Substitutions in a nanobody designed against Pseudomonas FliT

The target is the Pseudomonas protein FliT: MQEAIEKLESTQRALREALERQDWEAIGELDSLCRQVVDDVMAQGGKGDPEVLERLGELLALYREVLEACEAEKQQVGSELRQLRQASAGARAYQDAE

The starting nanobody, numbered sequentially along its chain: QVQLQESGGGLVQAGGSLRLSCVASGRTISNDLMVWFRQAPGKERKFVAAIDDEVTAYAESVKGRFTISRDNAKNTVHLQMNSLKPEDTAVYYCHSLDFPSFEFYWGKGTQVTVSS

This is the structural model for those sequences.
């Protein structure tokens, strides 16, 4: 159980730091790690430990923050890609006319 | 579509009680980790309580005053809040995690205001 708590705390810290830096590549890698850590904790009977349950809950709160930030970033990137695609569509239409 | 709907918030004087409910639709939450969070204006979202199966956990600031419970027949989780304090003022959110699919769901929140 103490090892599980340490894994959860380390993962939470890493994810929060990546979110503060807006390091989306790191967040993507940490998503896989979060899933693995949660699976490992549950497989070791972590459900039976209130301190583990509290840490899981705190990780969920952070994960929601990450998802909200990713959604906002996708909207930003989507807007920028639409503008770039319009410029590229003009160039592409010229190429296709050839 | 999966939805979580919080209710039971309101204005209450310090020392009073409120009972929050979180009703799920679109999936059965009997096997989910269910968590209550709260967020005061301008502050970070904070853990309040969690329930998974028969195990409960509480933030130290609410231990002994709040009780989380689950009513699987009604697909509902409750938060009984007693001995309320002004610092308990926040929007309260219900979250769920489905471990098999690793999917998260959350509600829009319910406002709790505790006046001195």
């Amino acid at each position: 159980m103490q090892e599980a708590i340490e894994k959860l705390e380390s993962t939470q810290r890493a994810l929060r730091e990546a979110l503060e830096r807006q390091d989306w590549e790191a967040i993507g890698e940490l998503d896989s790690l979060c899933r693995q850590v949660v699976d490992d904790v549950m497989a070791q009977g972590g459900k039976g430990d209130p301190e583990v349950l509290e840490r899981l809950g705190e990780l969920l709160a952070l994960y929601r923050e990450v998802l909200e930030a990713c959604e906002a970033e996708k909207q930003q990137v989507g807007s920028e890609l639409r503008q770039l695609r319009q410029a590229s569509a003009g160039a592409r239409a010229y190429q296709d006319a050839e | 579509q999966v939805q979580l709907q919080e209710s039971g918030g309101g204005l209450v004087q310090a020392g009073g009680s409120l009972r929050l409910s979180c009703v799920a639709s679109g999936r059965t939450i009997s096997n989910d980790l269910m968590v209550w969070f709260r967020q005061a204006p301008g502050k970070e979202r904070k853990f309040v309580a969690a329930i998974d199966d028969e195990v409960t956990a509480y933030a130290e600031s609410v231990k002994g005053r709040f009780t989380i419970s689950r009513d699987n027949a009604k697909n509902t989780v409750h938060l009984q809040m007693n001995s309320l304090k002004p610092e308990d003022t926040a929007v309260y959110y219900c979250h769920s995690l489905d471990f098999p699919s690793f999917e998260f769901y959350w509600g829009k929140g319910t406002q709790v205001t505790v006046s001195s």

All structures and binding effects here are computed predictions, not experimental measurements.

The first mutant has phenylalanine in place of both Leu33 in CDR1 and Leu97 in CDR3, which rest against the target's Leu56 and Leu60, respectively. It comes out ahead of the starting design in the prediction and becomes the baseline. Phe33 spans Leu53, Leu56, Gly57 and Leu60 of a FliT helix, while Phe97 stays on Leu60. The rings probably cover this hydrophobic face more fully, though neither substitution can be credited alone.

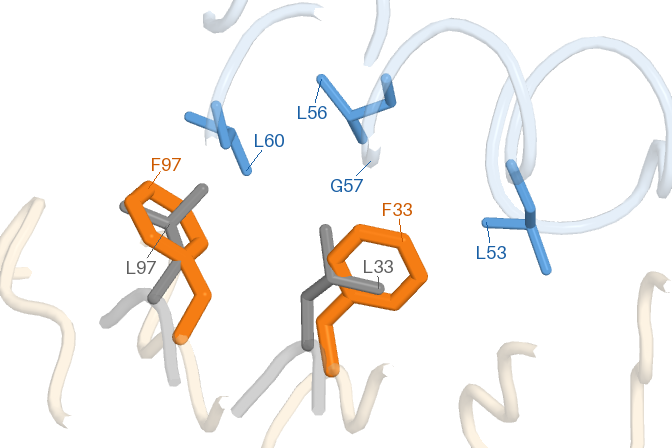
Phenylalanine in place of Leu33 and Leu97, with old side chains gray, new ones orange, and the target's Leu53, Leu56, Gly57 and Leu60 blue. Only one of the repeated predictions is pictured each time, with dashes for its possible hydrogen bonds; only those that persist from model to model count as bonds in the text.

Next is asparagine in place of Val55, a CDR2 residue lying against FliT's Gly48, Pro50 and Leu53. Predicted binding is about the same, and the baseline stays. Asn55 hydrogen-bonds to the backbone of the target's Lys47 but leaves Pro50 and Leu53, so the polar gain may just offset the lost packing.

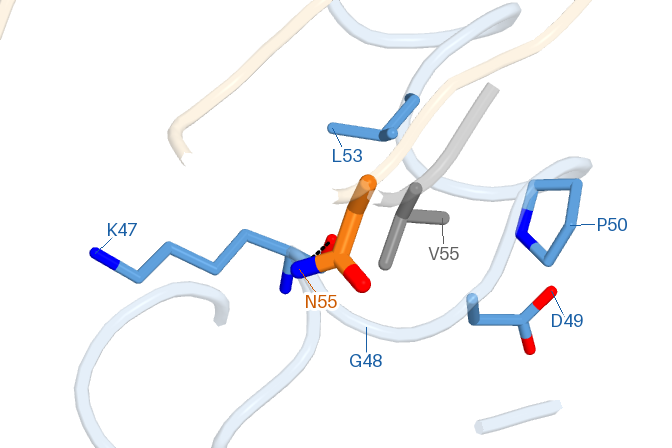
Asparagine in place of Val55, with FliT's Lys47, Gly48, Pro50 and Leu53.

A CDR2 mutant has glutamine in place of Ala57, which sits on the target's Pro50, and arginine in place of Tyr58, which grazes the target's Glu54. It is expected to be a weaker binder and is dropped. Gln57 reaches Glu54 and hydrogen-bonds to the Pro50 backbone, while Arg58 remains marginal. These contacts do not explain the decline.

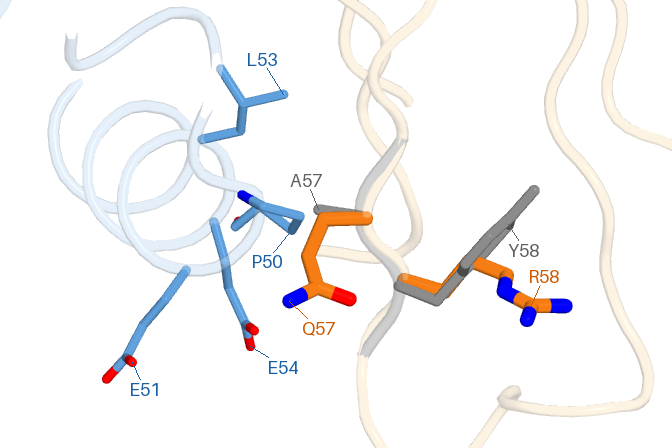
Glutamine in place of Ala57 and arginine in place of Tyr58, near FliT's Pro50 and Glu54, with the old binder laid onto the new pose.

Phenylalanine in place of Val55 is paired with isoleucine in place of Ala57. Both original residues touch FliT's Pro50, and the valine also meets Gly48 and Leu53. By the model, this mutant is far less likely to bind, so neither is kept. No reliable binding arrangement emerges. There may be too little room around Pro50 for both larger side chains.

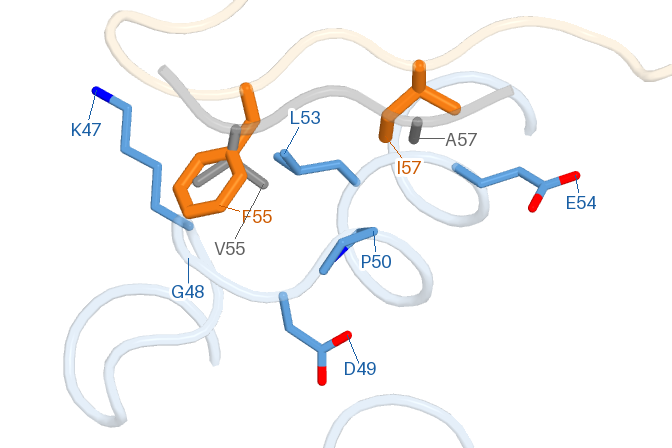
Phenylalanine in place of Val55 and isoleucine in place of Ala57, with FliT's Gly48, Pro50 and Leu53.

Also in CDR2, leucine goes in place of Asp52, which lies against the target's Lys47 and Leu53 and forms a salt bridge with the lysine. The prediction puts this mutant ahead, making it the baseline. Leu52 packs against the same residues, and the nanobody's Asp53 takes over the salt bridge. Leucine likely suits Leu53 and the hydrocarbon stem of Lys47 better than a carboxylate does, while the charge pairing survives next door.

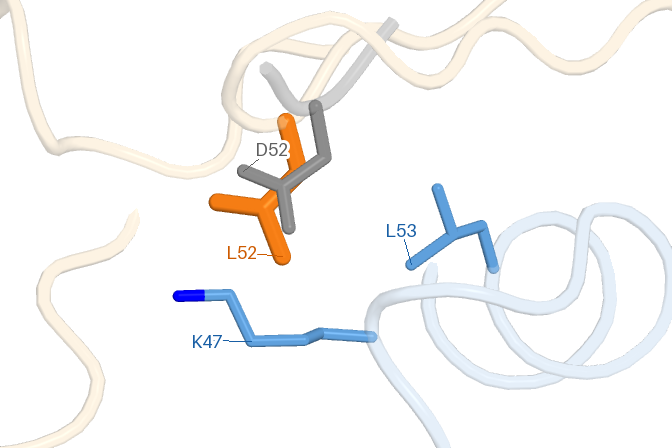
Leucine in place of Asp52, with FliT's Lys47 and Leu53.

The following mutant has valine in place of that Leu52, which covers FliT's Lys47 and Leu53, and aspartate in place of Ala57, the contact with FliT's Pro50. It falls far behind in the prediction and is discarded. The model cannot place it with confidence. Valine may be too short, or aspartate may be repelled by the target's nearby Glu51 and Glu54, but the two effects cannot be separated.

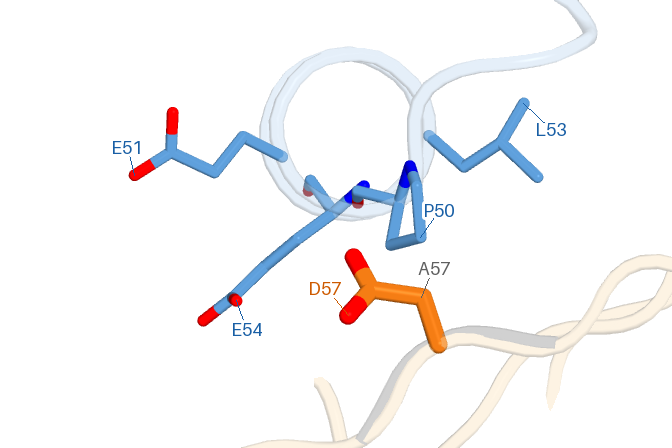
Aspartate in place of Ala57, near FliT's Pro50, Glu51 and Glu54, with the mutant laid onto the earlier design's pose.

In CDR3, glycine in place of Phe104 removes a ring that leans on the target's Tyr63 and Leu67. This mutant is expected to be a stronger binder and is carried forward as the baseline. Gly104 only brushes FliT's Arg64, but the nanobody's Phe102 gains contact with Cys34 and its Trp106 with Ala61. The framework's Arg45 also moves away from the like-charged Arg64. Losing the ring may let the nanobody settle differently and ease that repulsion.

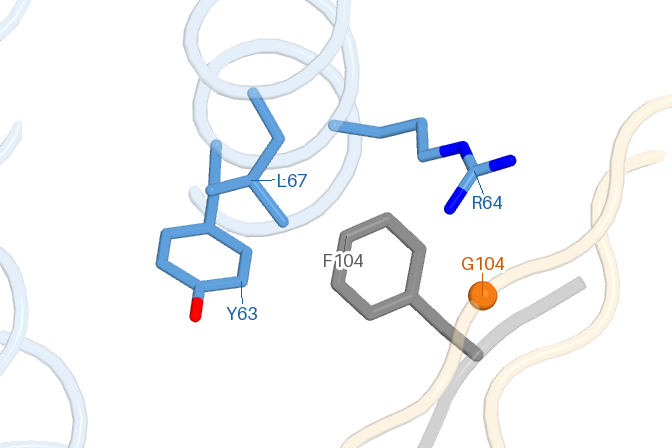
Glycine in place of Phe104, with FliT's Tyr63, Arg64 and Leu67.

Glycine is then tried in place of His95, a CDR3 residue that now only skims the target's Arg64. The model finds binding much less likely, and the histidine stays. Gly95 has no lasting target contact, and Trp106 leaves FliT's Ala61. The nanobody's Arg45 returns close to Arg64, although it also gains a salt bridge with Glu68. So large a loss from so light a contact suggests that His95 supports the shape of CDR3.

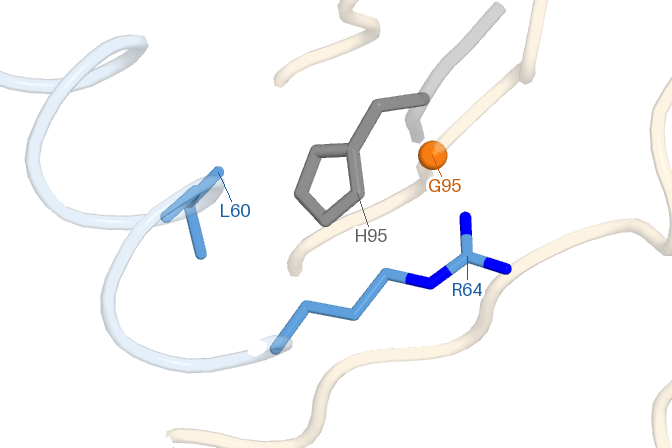
Glycine in place of His95, with FliT's Leu60 and Arg64.

Another mutant carries methionine in place of Phe33, which spans FliT's Leu53, Leu56, Gly57 and Leu60, and isoleucine in place of Gly104, which is barely in reach of Arg64. It comes out behind in the prediction and is not kept. Met33 holds only Leu56. Ile104 meets Leu60 and Tyr63, but the Cys34 and Ala61 contacts that came with glycine disappear. Thinner coverage at position 33, restored bulk at 104, or both could be responsible.

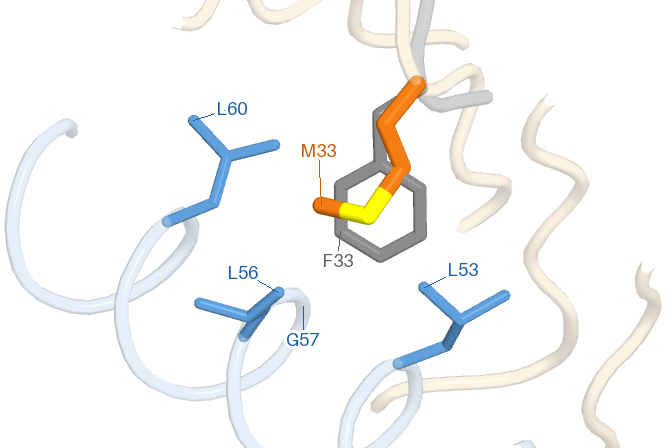
Methionine in place of Phe33, with FliT's Leu53, Leu56, Gly57 and Leu60.

Arginine in place of Ala59, a CDR2 residue at the fringe of the target's Glu54, comes with methionine in place of Phe97, which rests on the target's Leu60. A weaker binder is expected, so the baseline stands. Arg59 hardly engages Glu54, Met97 still touches Leu60, and Phe102 loses FliT's Cys34. A flexible methionine may brace the loop less well than a ring, though the arginine could also contribute.

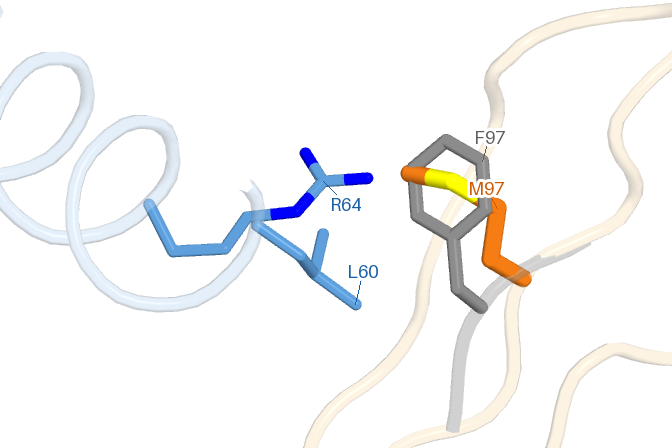
Methionine in place of Phe97, with FliT's Leu60 and Arg64.

Isoleucine in place of Thr56 alters a CDR2 residue that scarcely reaches FliT's Pro50. The prediction is essentially level, and threonine remains. Ile56 is just as peripheral, so its added hydrophobic surface probably has little to cover.

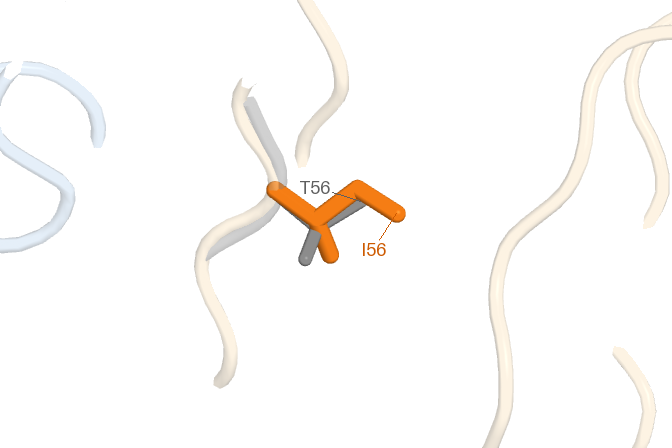
Isoleucine in place of Thr56, with no target residue close enough to be drawn.

Glutamate in place of the nanobody's Asp53 lengthens the side chain that pairs with the target's Lys47. This mutant is about as likely to bind, by the model, and is not adopted. Glu53 keeps the salt bridge and adds some packing on the lysine, which suggests either acid can serve.

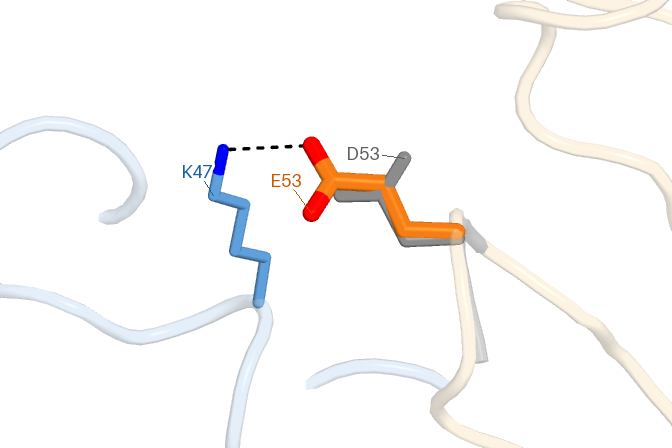
Glutamate in place of Asp53, with FliT's Lys47.

Back in CDR3, asparagine goes in place of Glu103, which makes only glancing contact with FliT's Arg64. Expected binding hardly moves, and the baseline is retained. Asn103 hydrogen-bonds to Arg64, but such a bond at the interface edge may be worth little more than one to water.

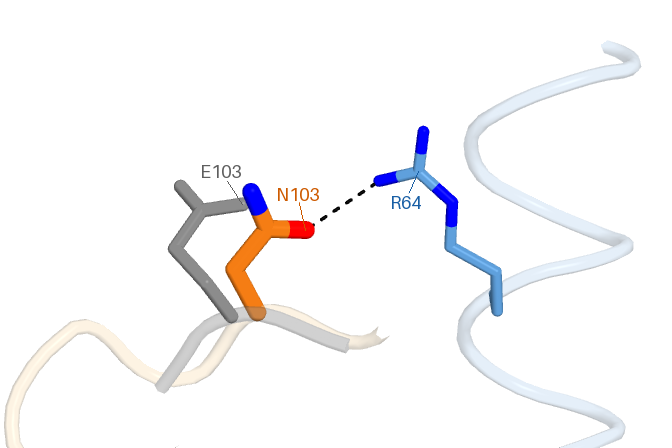
Asparagine in place of Glu103, with FliT's Arg64.

Lysine in place of the same Glu103 reverses the charge beside the target's Arg64. The mutant ties with the baseline in the prediction and is set aside. Lys103 makes no persistent contact with FliT and can presumably point into solvent, away from the arginine.

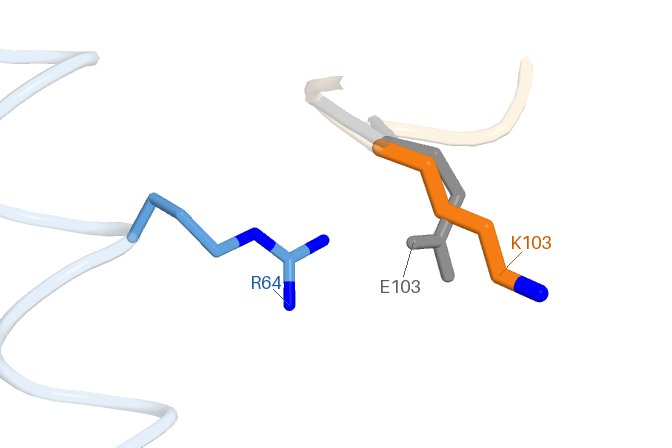
Lysine in place of Glu103, with FliT's Arg64.

The next mutant has tyrosine in place of Phe33, on FliT's Leu53, Leu56, Gly57 and Leu60, and phenylalanine in place of Leu52, on Lys47 and Leu53. By the model it is less likely to bind, and both substitutions are dropped. Tyr33 keeps the packing and hydrogen-bonds to the backbone at Leu53 and Gly57. Phe52 additionally reaches the target's Met42, while Phe102 loses Cys34. Burying a hydroxyl or crowding in another ring may cost more than the new contacts return.

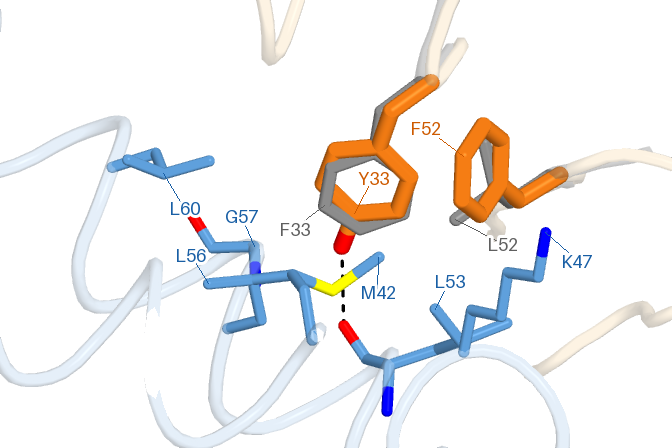
Tyrosine in place of Phe33 and phenylalanine in place of Leu52, with FliT's Met42, Lys47, Leu53, Leu56, Gly57 and Leu60.

Tyrosine in place of Phe99 adds a hydroxyl to a CDR3 ring lying on the target's Val38, Met42 and Leu56. The expected binding strength is similar, so phenylalanine stays. Tyr99 hydrogen-bonds to FliT's Asp39 and keeps Val38 and Met42, but leaves Leu56, and Phe102 comes off Cys34. The gains and losses appear to cancel.

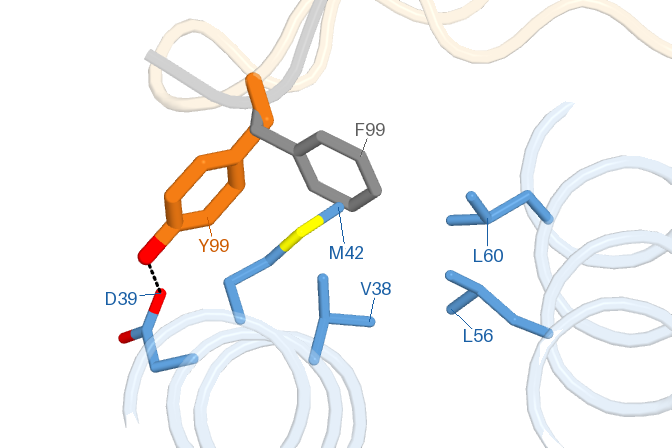
Tyrosine in place of Phe99, with FliT's Val38, Asp39, Met42 and Leu56.

Serine in place of Glu103 shortens the side chain at the edge of FliT's Arg64. The prediction shows no real difference, and the baseline holds. Ser103 has no consistent target contact. With acidic, basic and neutral residues all faring alike, this position seems to contribute little.

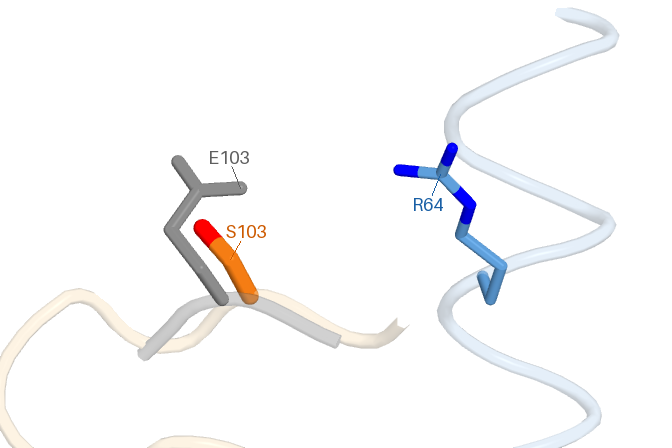
Serine in place of Glu103, with FliT's Arg64.

Isoleucine in place of Phe99 removes the ring that covers the target's Val38, Met42 and Leu56. This mutant comes out even in the prediction and is not taken up. Ile99 touches only Met42, but the nanobody's Phe102 gains FliT's Leu60, which may compensate.

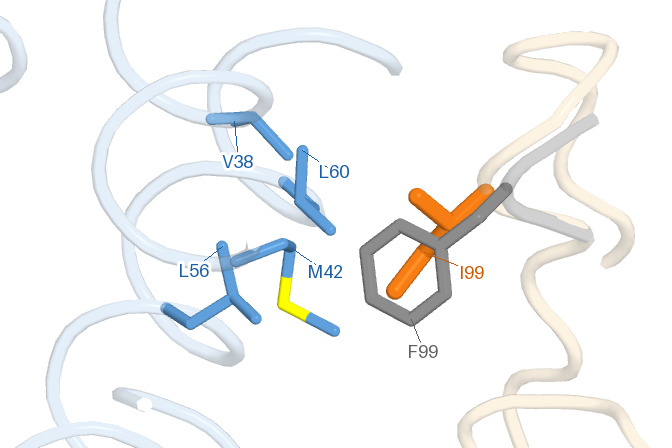
Isoleucine in place of Phe99, with FliT's Val38, Met42, Leu56 and Leu60.

The best design overall has phenylalanine in place of Leu33 and Leu97, leucine in place of Asp52, and glycine in place of Phe104. It is expected to be a far stronger binder than the starting nanobody, and its interface is modelled with confidence.

Its sequence is: QVQLQESGGGLVQAGGSLRLSCVASGRTISNDFMVWFRQAPGKERKFVAAILDEVTAYAESVKGRFTISRDNAKNTVHLQMNSLKPEDTAVYYCHSFDFPSFEGYWGKGTQVTVSS

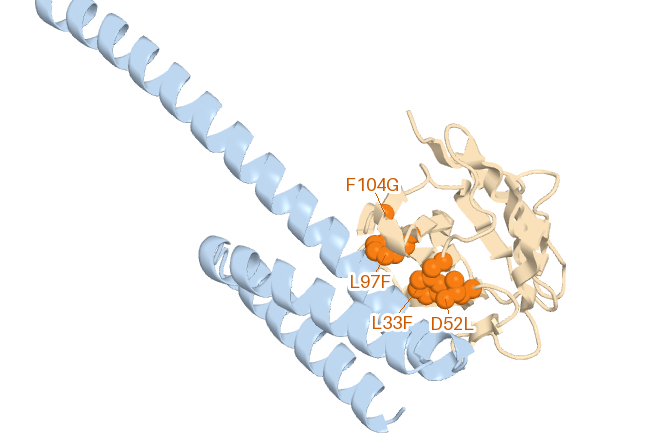
The whole final complex, with FliT pale blue, the nanobody pale orange, and side chains that differ from the start as orange spheres.

Against FliT, the predictions favor hydrophobic coverage of the helical face formed by Leu53, Leu56, Gly57 and Leu60, supplied by the nanobody's Phe33 and Phe97. Its Phe102 extends that coverage to the target's Cys34, Arg35, Val38 and Tyr63. Position 99, over Met42, accepts phenylalanine, tyrosine or isoleucine. From the framework side, Phe37 and Trp106 meet FliT's Ala61, and Phe47 meets its Glu54 and Glu58. Around the target's Lys47, the model favors leucine at nanobody position 52 and either acid at 53. Near the target's Pro50, it favors compact residues, valine or asparagine at 55 and alanine at 57.

The predictions also favor keeping His95 and having glycine at 104, with the nanobody's Arg45 clear of FliT's Arg64. Larger or charged residues at nanobody position 57, methionine at 33 or 97, and tyrosine at 33 with phenylalanine at 52 look best avoided, although each was tried only in a double mutant. Positions 56 and 103 offer little, and added hydrogen bonds bring no predicted gain in any of these mutants.